# Designing a Minibinder Against a Carrier Domain from Sorangium

The target is a carrier domain-containing protein from Sorangium, and the binder is an 81-residue helical minibinder. Both the structures and the verdicts on binding were computed from predicted interface scores; nothing here has been measured.

Target: MKVRTKADVWRCVLETVEELMEDLDQEPGELTPDLTLMGDLGIKSMDVIHLILLLKDRIGRSLTYKDVFGEEQQPPGDLSLAQLSDLVCRGLRITA

Starting design: SARERRRQAFFVLRRAQEELNEALKTRPPESQDELARLLSEIVERVAAAQGVPLEDVREPLREARVYLILRYFFGPAAARQ

Backbone model:
């Protein structure tokens, strides 16, 4: 799948979260934009690394933790799926 | 399969983080280099114990180091200074 738009990124995020939850032997239910990674989905800190690398493989473009979360000296707090999608768009320089 | 090898590498990292967290309860790292070395030592041992080639954990480990350094030395409380 070619990833060119924000909608493409959102679809990839959803599919990747489903894949991650399957790898963790968990059933996420319906994934909506307002669900949070840690608070709602119970994703642990190392699972975020897992998620980013699964996204990289699905999108077929280089994507690192720093690309998504920036080079700030502090880790991000909990994020919604919509916020994660926006950060991935930024990391891929996708604006449309 | 490539997916299964990546999945195994991430289970190595999950176990390594659990062991790292236990180690840090009694001896917090004094530097970023010490944390990075401790993490790498634990990952190498866990990978060997689980039969996962070190090549398969190299990329995940690189990303985990960035995250863990930020978490343990530059967490939200430090940013409020």
């Amino acid at each position: 799948m070619k990833v060119r738009t924000k909608a493409d990124v959102w679809r990839c995020v959803l599919e990747t979260v489903e894949e991650l939850m399957e790898d963790l032997d968990q059933e996420p239910g319906e994934l909506t934009p307002d669900l949070t990674l840690m608070g709602d989905l119970g994703i642990k800190s190392m699972d975020v690394i897992h998620l980013i690398l699964l996204l990289k493989d699905r999108i077929g473009r280089s994507l690192t933790y720093k690309d998504v979360f920036g080079e700030e000296q502090q880790p991000p707090g909990d994020l919604s799926l919509a916020q994660l999608s926006d950060l991935v768009c930024r990391g891929l320089r996708i604006t449309a | 399969s490539a997916r299964e090898r990546r999945r195994q590498a991430f289970f190595v990292l999950r176990r390594a983080q659990e062991e790292l967290n236990e180690a840090l309860k009694t001896r917090p790292p004094e530097s970023q280099d010490e944390l990075a070395r401790l993490l790498s030592e634990i990952v190498e041992r866990v990978a060997a114990a689980q039969g996962v080639p070190l090549e398969d954990v190299r990329e995940p480990l690189r990303e985990a180091r960035v995250y863990l350094i930020l978490r343990y030395f530059f967490g939200p409380a430090a940013a409020r200074q």

## The site

Carrier domains typically hold their cargo on a flexible arm attached to a conserved serine. The modelled site on this one has three kinds of surface. One is acidic: E19, E22 and D23. The middle is greasy, with M46, I49, L53 and the ring of Y65, but it is edged by the polar S45 and the basic K44 and K56. The third is a loop, G70 to P76, rich in polar side chains and exposed backbone.

The binder meets this site with two helices. On helix 1, R3 and R7 face the target's acidic patch, F10 and L13 cover greasy residues, and Q17 reaches S45. On helix 3, E59 pairs with the target's K56, E63 hydrogen-bonds through its side chain to the backbone of Y65, and Y67 and R71 both reach S45. Further along, L70 and F74 rest against Q73 in the loop.

Each trial below edits the best design so far, called the incumbent. An edit is carried forward only if the new design outranks it.

## Trial 1: E to A at position 63

This edit replaced a charged side chain on helix 3 with a methyl group. The design scored below the incumbent, which stayed in place. E63 had packed on the target's L53 and T64 and hydrogen-bonded to the backbone of Y65. With A63, the model gave no placement that could be trusted. A likely reason is that alanine is too short and nonpolar to replace that hydrogen bond.

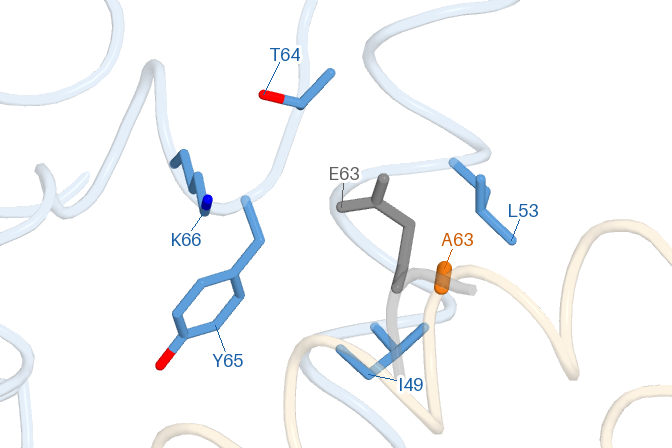
E to A at position 63, with the target's I49, L53, T64, Y65 and K66 in blue, the old side chain gray and the new one orange. The close-ups each come from a single predicted structure, whose polar contacts are dashed; the discussion ignores those that don't recur across predictions.

## Trial 2: A to N at position 79

Here a small residue near the binder's C-terminus, on helix 4, became a polar one. The calculation put the two designs about level, so the incumbent was kept. Neither A79 nor N79 held a steady contact with the target, which probably explains why the swap mattered so little.

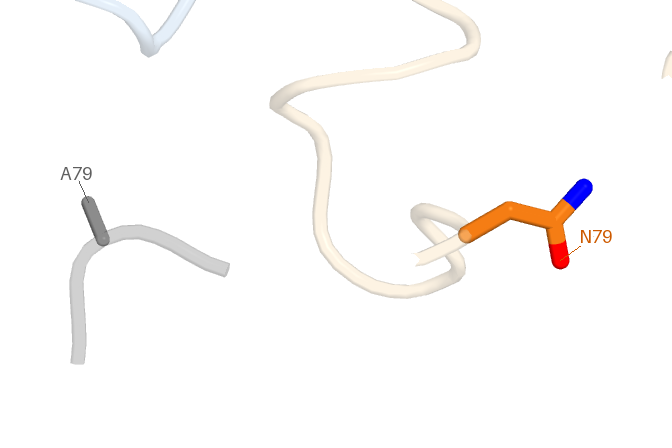
A to N at position 79, with the old binder laid onto the new pose and no target residue close enough to be drawn.

## Trial 3: R to P at position 71

This edit put a proline into helix 3. It was disfavored by the calculation, and R71 stayed. The arginine's hydrogen bond to the target's S45 disappeared, and P71 found no steady contact of its own. Farther off, E59 lost its packing on L53 and its salt bridge with K56, and P60 also left L53, while F10 and R14 gained packing on M46. Proline fits poorly inside a helix, so the damage may have spread beyond the one side chain.

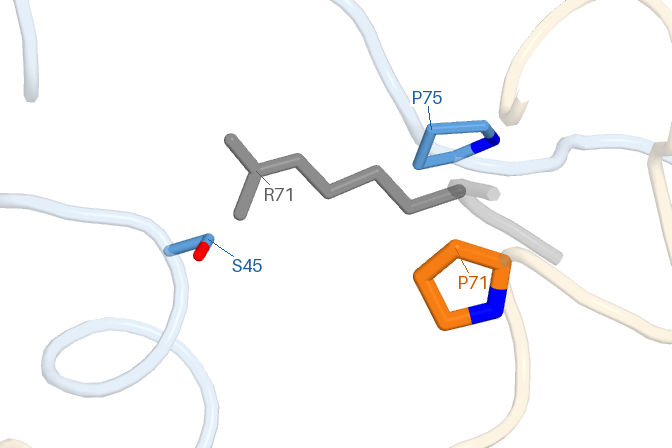
R to P at position 71, near the target's S45 and P75.

## Trial 4: E to D at position 59 and R to Y at position 71

Two helix 3 edits were made together. Predicted affinity fell, and neither was kept. E59 had packed on the target's L53 and paired with K56; D59 held no steady contact. Y71 gave up the hydrogen bond to S45 and packed on P75 instead. Aspartate keeps the charge on a shorter side chain, which may no longer reach K56, but the pair cannot show which edit cost more.

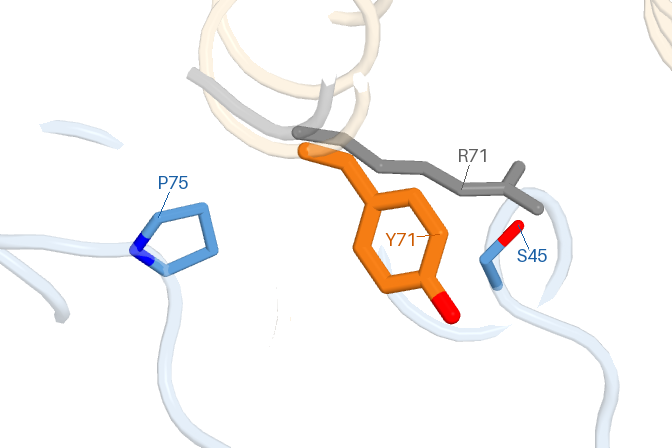
R to Y at position 71, near the target's S45 and P75.

## Trial 5: R to P at position 14 and L to K at position 70

One edit fell on each binding helix. The design ranked far below the incumbent, which was retained. R14 had a salt bridge with the target's D47, despite sitting close to the like-charged K44, and L70 had packed on Q73. Neither new residue could be placed with confidence. A proline within helix 1 is a plausible culprit, but lysine at position 70 was not tested alone, so its share is unknown.

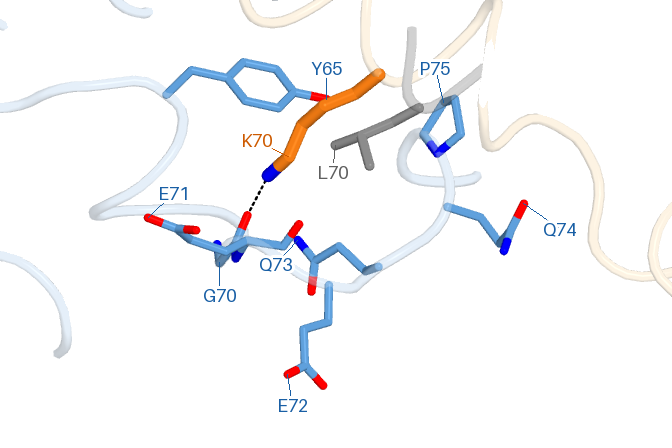
L to K at position 70, with the target's Y65, G70, E71, E72, Q73, Q74 and P75.

## Trial 6: Q to E at position 17

This edit swapped a neutral amide on helix 1 for a carboxylate of nearly the same size. The new design scored above the incumbent and replaced it, so E17 was carried forward. Both side chains hydrogen-bonded to the target's S45 and packed on M46, and F74 lost its packing on Q73, so the contacts do not explain the gain. One inference is that a negative charge suits this spot because the basic K44 is next to S45.

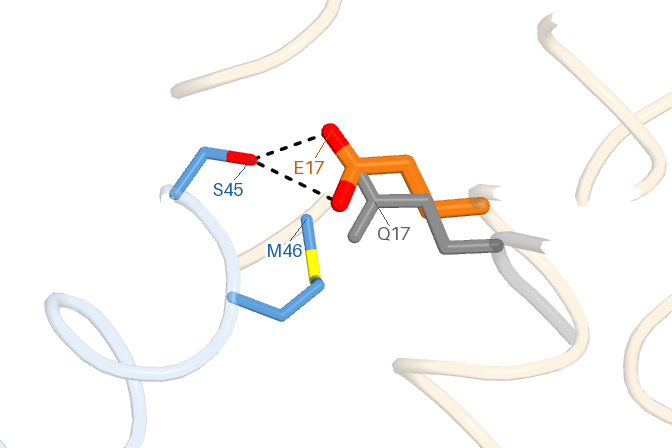
Q to E at position 17, with the target's S45 and M46.

## Trial 7: E to Q at positions 17 and 59

Both edits turned a glutamate into its neutral amide, and the first undid the change just adopted. The modelled interaction became much weaker, so both glutamates stayed. Neither glutamine had a reliable placement. Q17 alone would simply restore the starting design, which had a well-defined interface, so Q59 probably added to the loss. An uncharged amide cannot form a salt bridge with the target's K56.

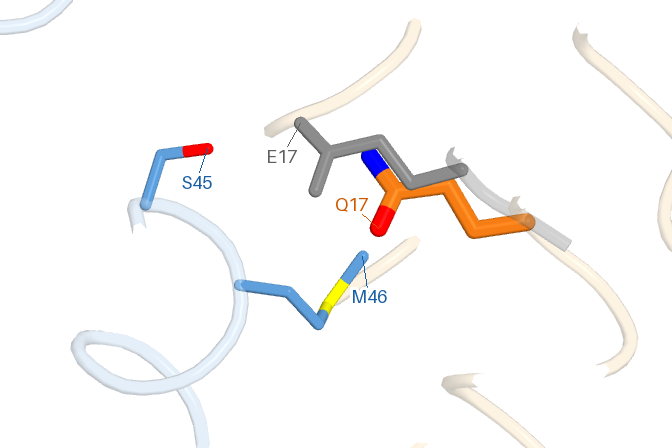
E to Q at position 17, with the target's S45 and M46.

## Trial 8: L to R at position 70

A greasy side chain on helix 3, facing the target's loop, became a long, charged one. The design ranked far above the incumbent, and R70 was carried forward. L70 had made only marginal contact with Y65, Q73 and P75. R70 packed on Y65 and Q73, and its side chain hydrogen-bonded to Q73 and to the backbone of G70 and E72. This stretch of loop offers many polar partners, which leucine cannot use. On helix 1, R6 and R7 each lost a salt bridge, evidently a smaller cost.

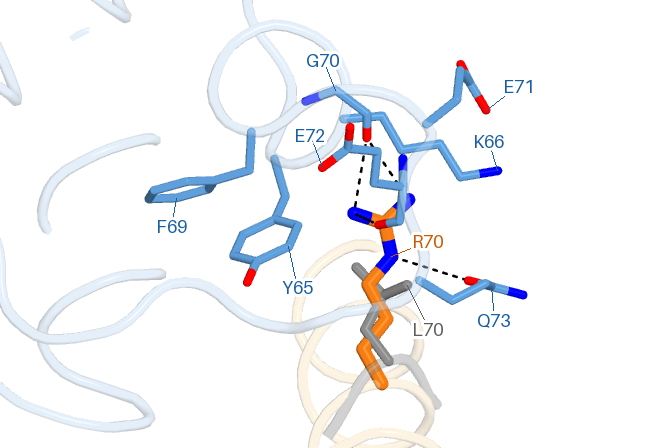
L to R at position 70, with the target's Y65, K66, F69, G70, E71, E72 and Q73.

## Trial 9: E to Y at position 59

This edit traded charge for an aromatic ring at the K56 end of helix 3. Scores came out below the incumbent, so E59 remained. Y59 still packed on the target's L53, and on K56 as well, but the salt bridge was gone. R71 also lost its hydrogen bond to S45. The added packing apparently did not make up for the lost charge pairing.

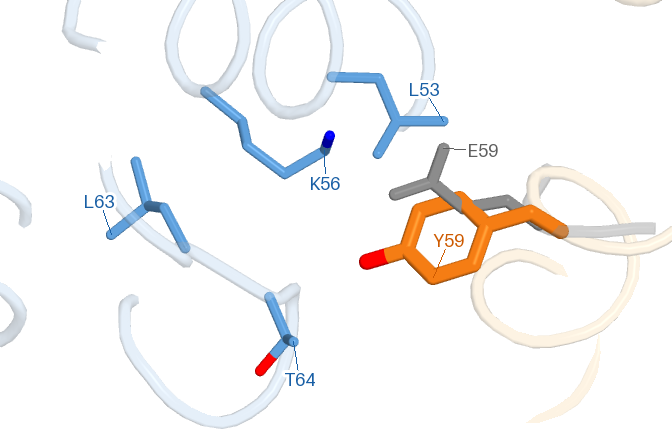
E to Y at position 59, with the target's L53, K56, L63 and T64.

## Trial 10: E to W at position 59 and E to N at position 63

Both edits removed a negative charge from helix 3. Predicted affinity dropped sharply, and the incumbent stood. W59 packed on the target's I52, L53 and K56 but could not pair with K56. N63 kept the hydrogen bond to the backbone of Y65 but lost contact with L53, and Y67 lost its hydrogen bond to S45. The loss of charge at position 59 is again a reasonable suspect, though the two effects cannot be separated.

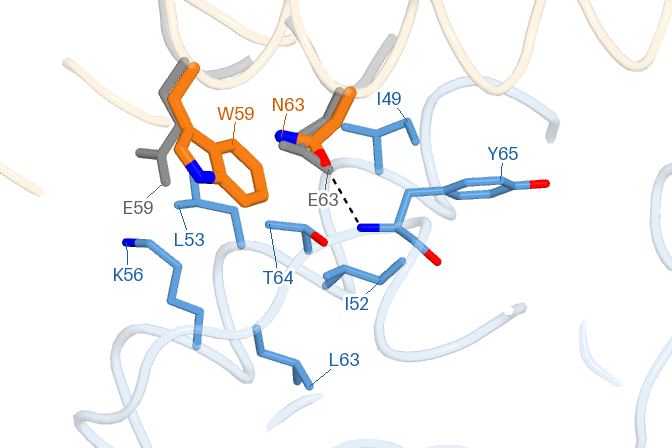
E to N at position 63 and E to W at position 59, with the target's I49, I52, L53, K56, L63, T64 and Y65.

## Trial 11: L to M at position 13 and R to Q at position 70

One edit exchanged greasy residues on helix 1; the other replaced the recently adopted arginine with a shorter, neutral side chain. The pair was favored by the calculation, and both edits were carried forward. M13 packed on the target's M46 just as L13 had. Q70 hydrogen-bonded to Y65 and to the backbone of F69 and G70, and packed on Y65 and P75. Glutamine evidently still meets the loop's polar groups, but the credit cannot be divided between the two edits.

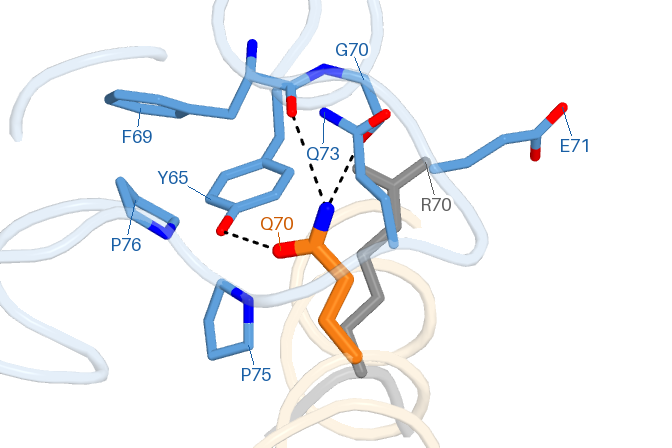
R to Q at position 70, with the target's Y65, F69, G70, E71, Q73, P75 and P76.

## Trial 12: Y to F at position 67

This edit removed a single hydroxyl in the middle of helix 3. The result fell below the incumbent, and Y67 was kept. F67 held the packing on the target's S45, M46 and Y65 and even added I49, so its own contacts do not account for the loss. Phenylalanine cannot form the hydrogen bond to S45 that Y67 made in the starting model, which may matter. Nearby, E63, V66 and Q70 each lost a packing contact.

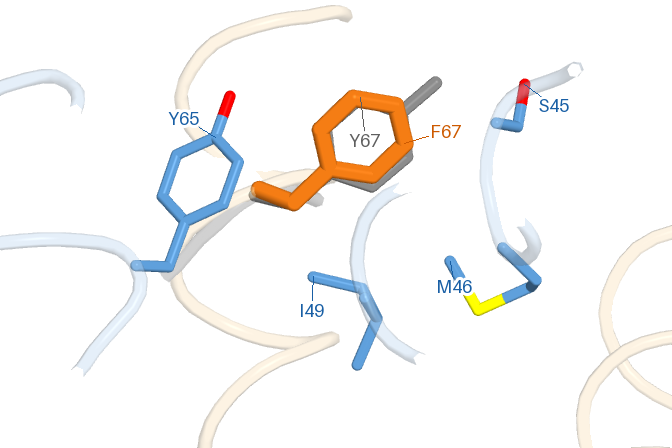
Y to F at position 67, with the target's S45, M46, I49 and Y65.

## Trial 13: R to K at position 3

Near the start of helix 1, one basic residue replaced another. The two designs came out about even, so R3 stayed. R3 had salt bridges with the target's E22 and D23, whereas K3 only brushed against E19, E22 and D23. Keeping the positive charge near an acidic patch may be why so little changed.

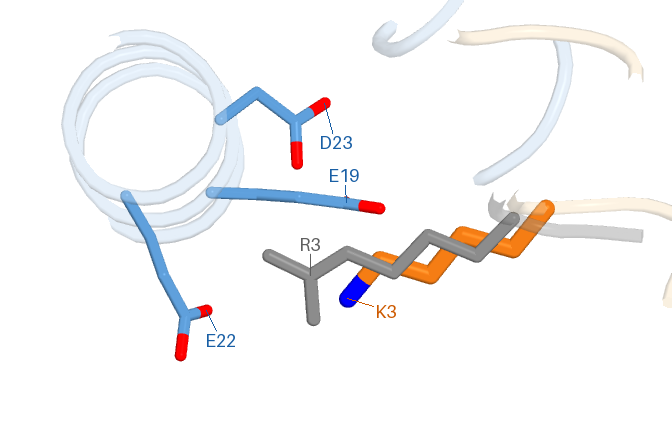
R to K at position 3, with the target's E19, E22 and D23.

## Trial 14: F to K at position 74

An aromatic ring at the loop end of helix 3 became a flexible, charged chain. The modelled interaction weakened, and F74 stayed. F74 had packed on the target's E72 and Q73. K74 packed on E72 and hydrogen-bonded to the backbone of E71, and Q70 gained contacts with Q73 and Q74. Against that, M13 and L68 both lost their packing on M46. The new polar contacts seem not to have repaid the loss of the ring and of this greasy packing.

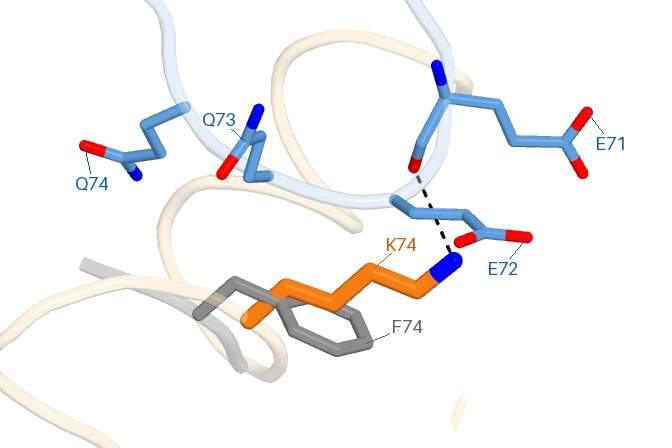
F to K at position 74, with the target's E71, E72, Q73 and Q74.

## Trial 15: E to W at position 63

This edit put the largest side chain where a glutamate had been. It ranked below the incumbent, which held its place. W63 touched more of the target than E63 had, packing on I49, I52, L53, T64, Y65 and F69, but it lost the hydrogen bond to the backbone of Y65. Q70 also lost its hydrogen bond to the backbone of G70. Here, extra greasy contact apparently could not stand in for specific polar ones.

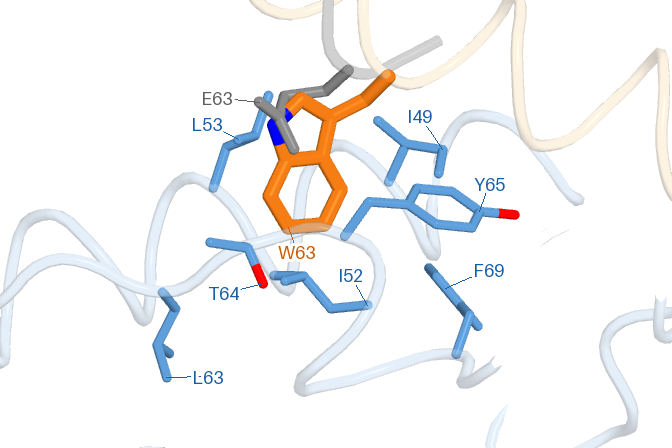
E to W at position 63, with the target's I49, I52, L53, L63, T64, Y65 and F69.

## Trial 16: E to K at position 17

This edit reversed the charge at a central position on helix 1. Predicted affinity went down, and E17 stayed. K17 still packed on the target's M46 but lost the hydrogen bond to S45, while V66 and L68 on helix 3 also lost packing. A positive charge close to the target's K44 would be expected to be unwelcome.

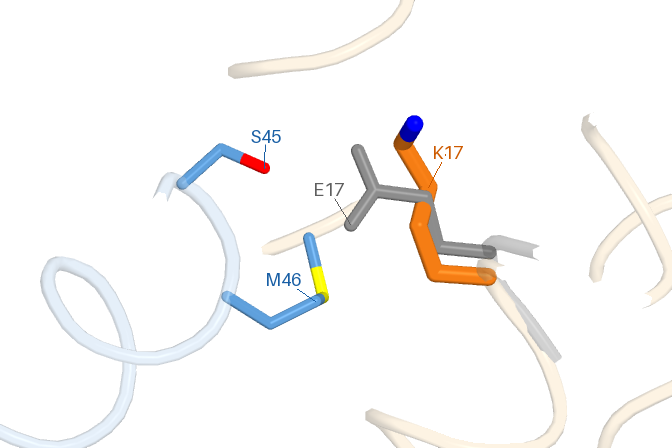
E to K at position 17, with the target's S45 and M46.

## Trial 17: E to I at position 17 and F to Q at position 74

One edit made a polar position greasy, and the other made a greasy position polar. The design scored far below the incumbent, and neither was adopted. I17 kept the packing on the target's M46 but not the hydrogen bond to S45. Q74 kept Q73 but lost E72. The neighboring E18 gained a salt bridge with K44, yet M13 and A64 lost M46. Each edit may have removed the chemistry its position needed, but their shares are unknown.

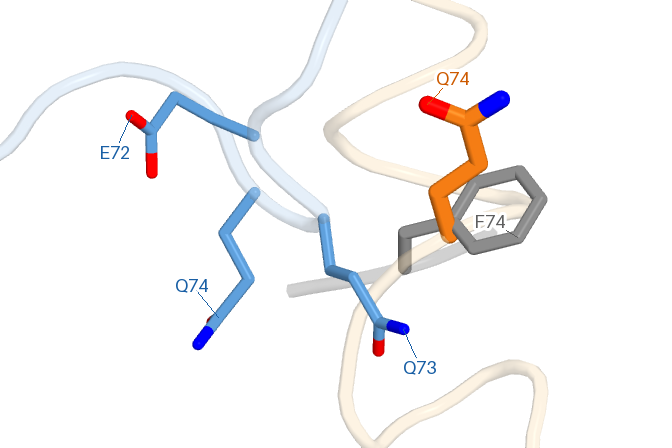
F to Q at position 74, with the target's E72, Q73 and Q74.

## Trial 18: E to Q at position 17 and F to R at position 74

Again both helices were edited. The calculation disfavored the pair, and the incumbent remained. Q17 made the same contacts with the target's S45 and M46 as E17. R74 packed on E72 and formed a salt bridge with it but lost Q73, while Y67 and L68 lost their packing on M46. That greasy loss may have outweighed the new salt bridge, though either edit could be responsible.

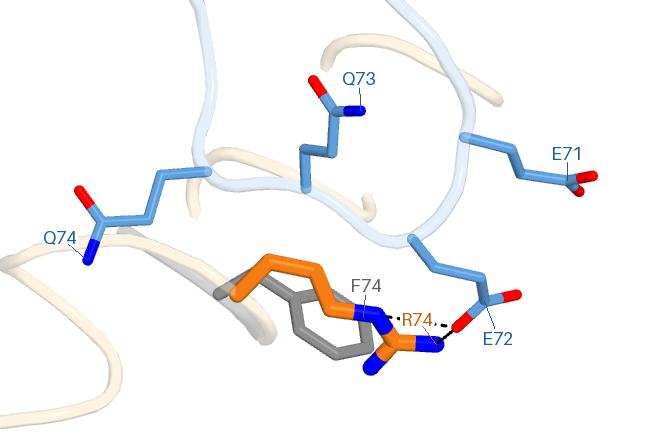
F to R at position 74, with the target's E71, E72, Q73 and Q74.

## Trial 19: V to R at position 66

A compact greasy residue on helix 3 became a long, charged one. The design fell far below the incumbent, and V66 was retained. V66 had packed on the target's Y65 and E71; R66 made no steady contact. Q70 also lost its hydrogen bond to Y65, and F74 its packing on E72. A bulky, charged chain probably cannot fit where the small valine did.

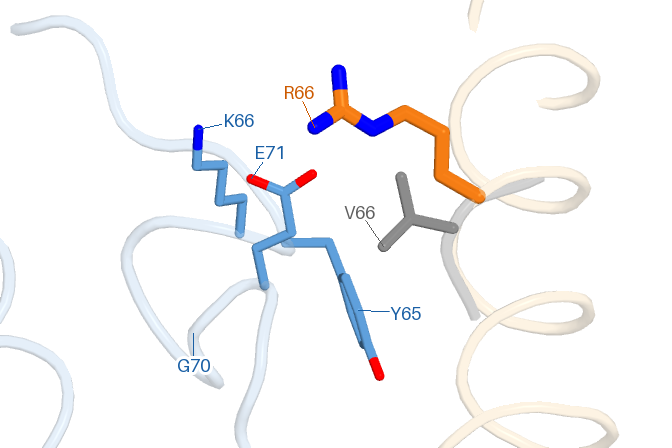
V to R at position 66, with the target's Y65, K66, G70 and E71.

## The final design

The overall best is the design from Trial 11. It differs from the start by three edits: L to M at position 13, Q to E at position 17 and L to Q at position 70. Its predicted affinity is far above that of the starting design, and its modelled interface is confident.

Final design: SARERRRQAFFVMRRAEEELNEALKTRPPESQDELARLLSEIVERVAAAQGVPLEDVREPLREARVYLIQRYFFGPAAARQ

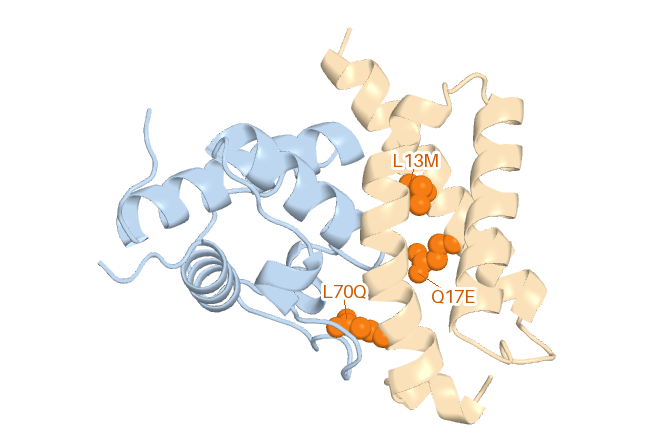
The whole final complex, with the target in pale blue, the binder in pale orange and the side chains that differ from the start as orange spheres.

## What this target wants from a binder

The predictions favor a greasy center framed by well-placed polar groups. Toward the target's M46, helix 1 does well with a flexible greasy residue at position 13, where leucine and methionine pack alike. Next to it, position 17 favors glutamate: glutamine and lysine each ranked lower in a direct comparison, and isoleucine did so alongside another edit.

On helix 3, position 59 calls for glutamate to pair with K56. Tyrosine lost on its own, and aspartate, glutamine and tryptophan lost in company. Position 63 also favors glutamate, which reaches the backbone of Y65; alanine and tryptophan both fell short alone. Position 67 prefers tyrosine to phenylalanine, and position 66 a compact greasy residue to arginine.

Facing the loop, position 70 wants a side chain that can hydrogen-bond. Arginine was a large gain over leucine, and glutamine did well alongside the change at position 13; lysine remains unresolved. Position 74 favors phenylalanine over lysine, and probably over glutamine and arginine.

At the acidic patch, position 3 appears to need only a positive charge, while position 79 lies outside the interface and tolerates change. What the predictions advise against is proline within the binding helices, positive charge beside K44, and giving up a specific salt bridge or hydrogen bond for greasy bulk.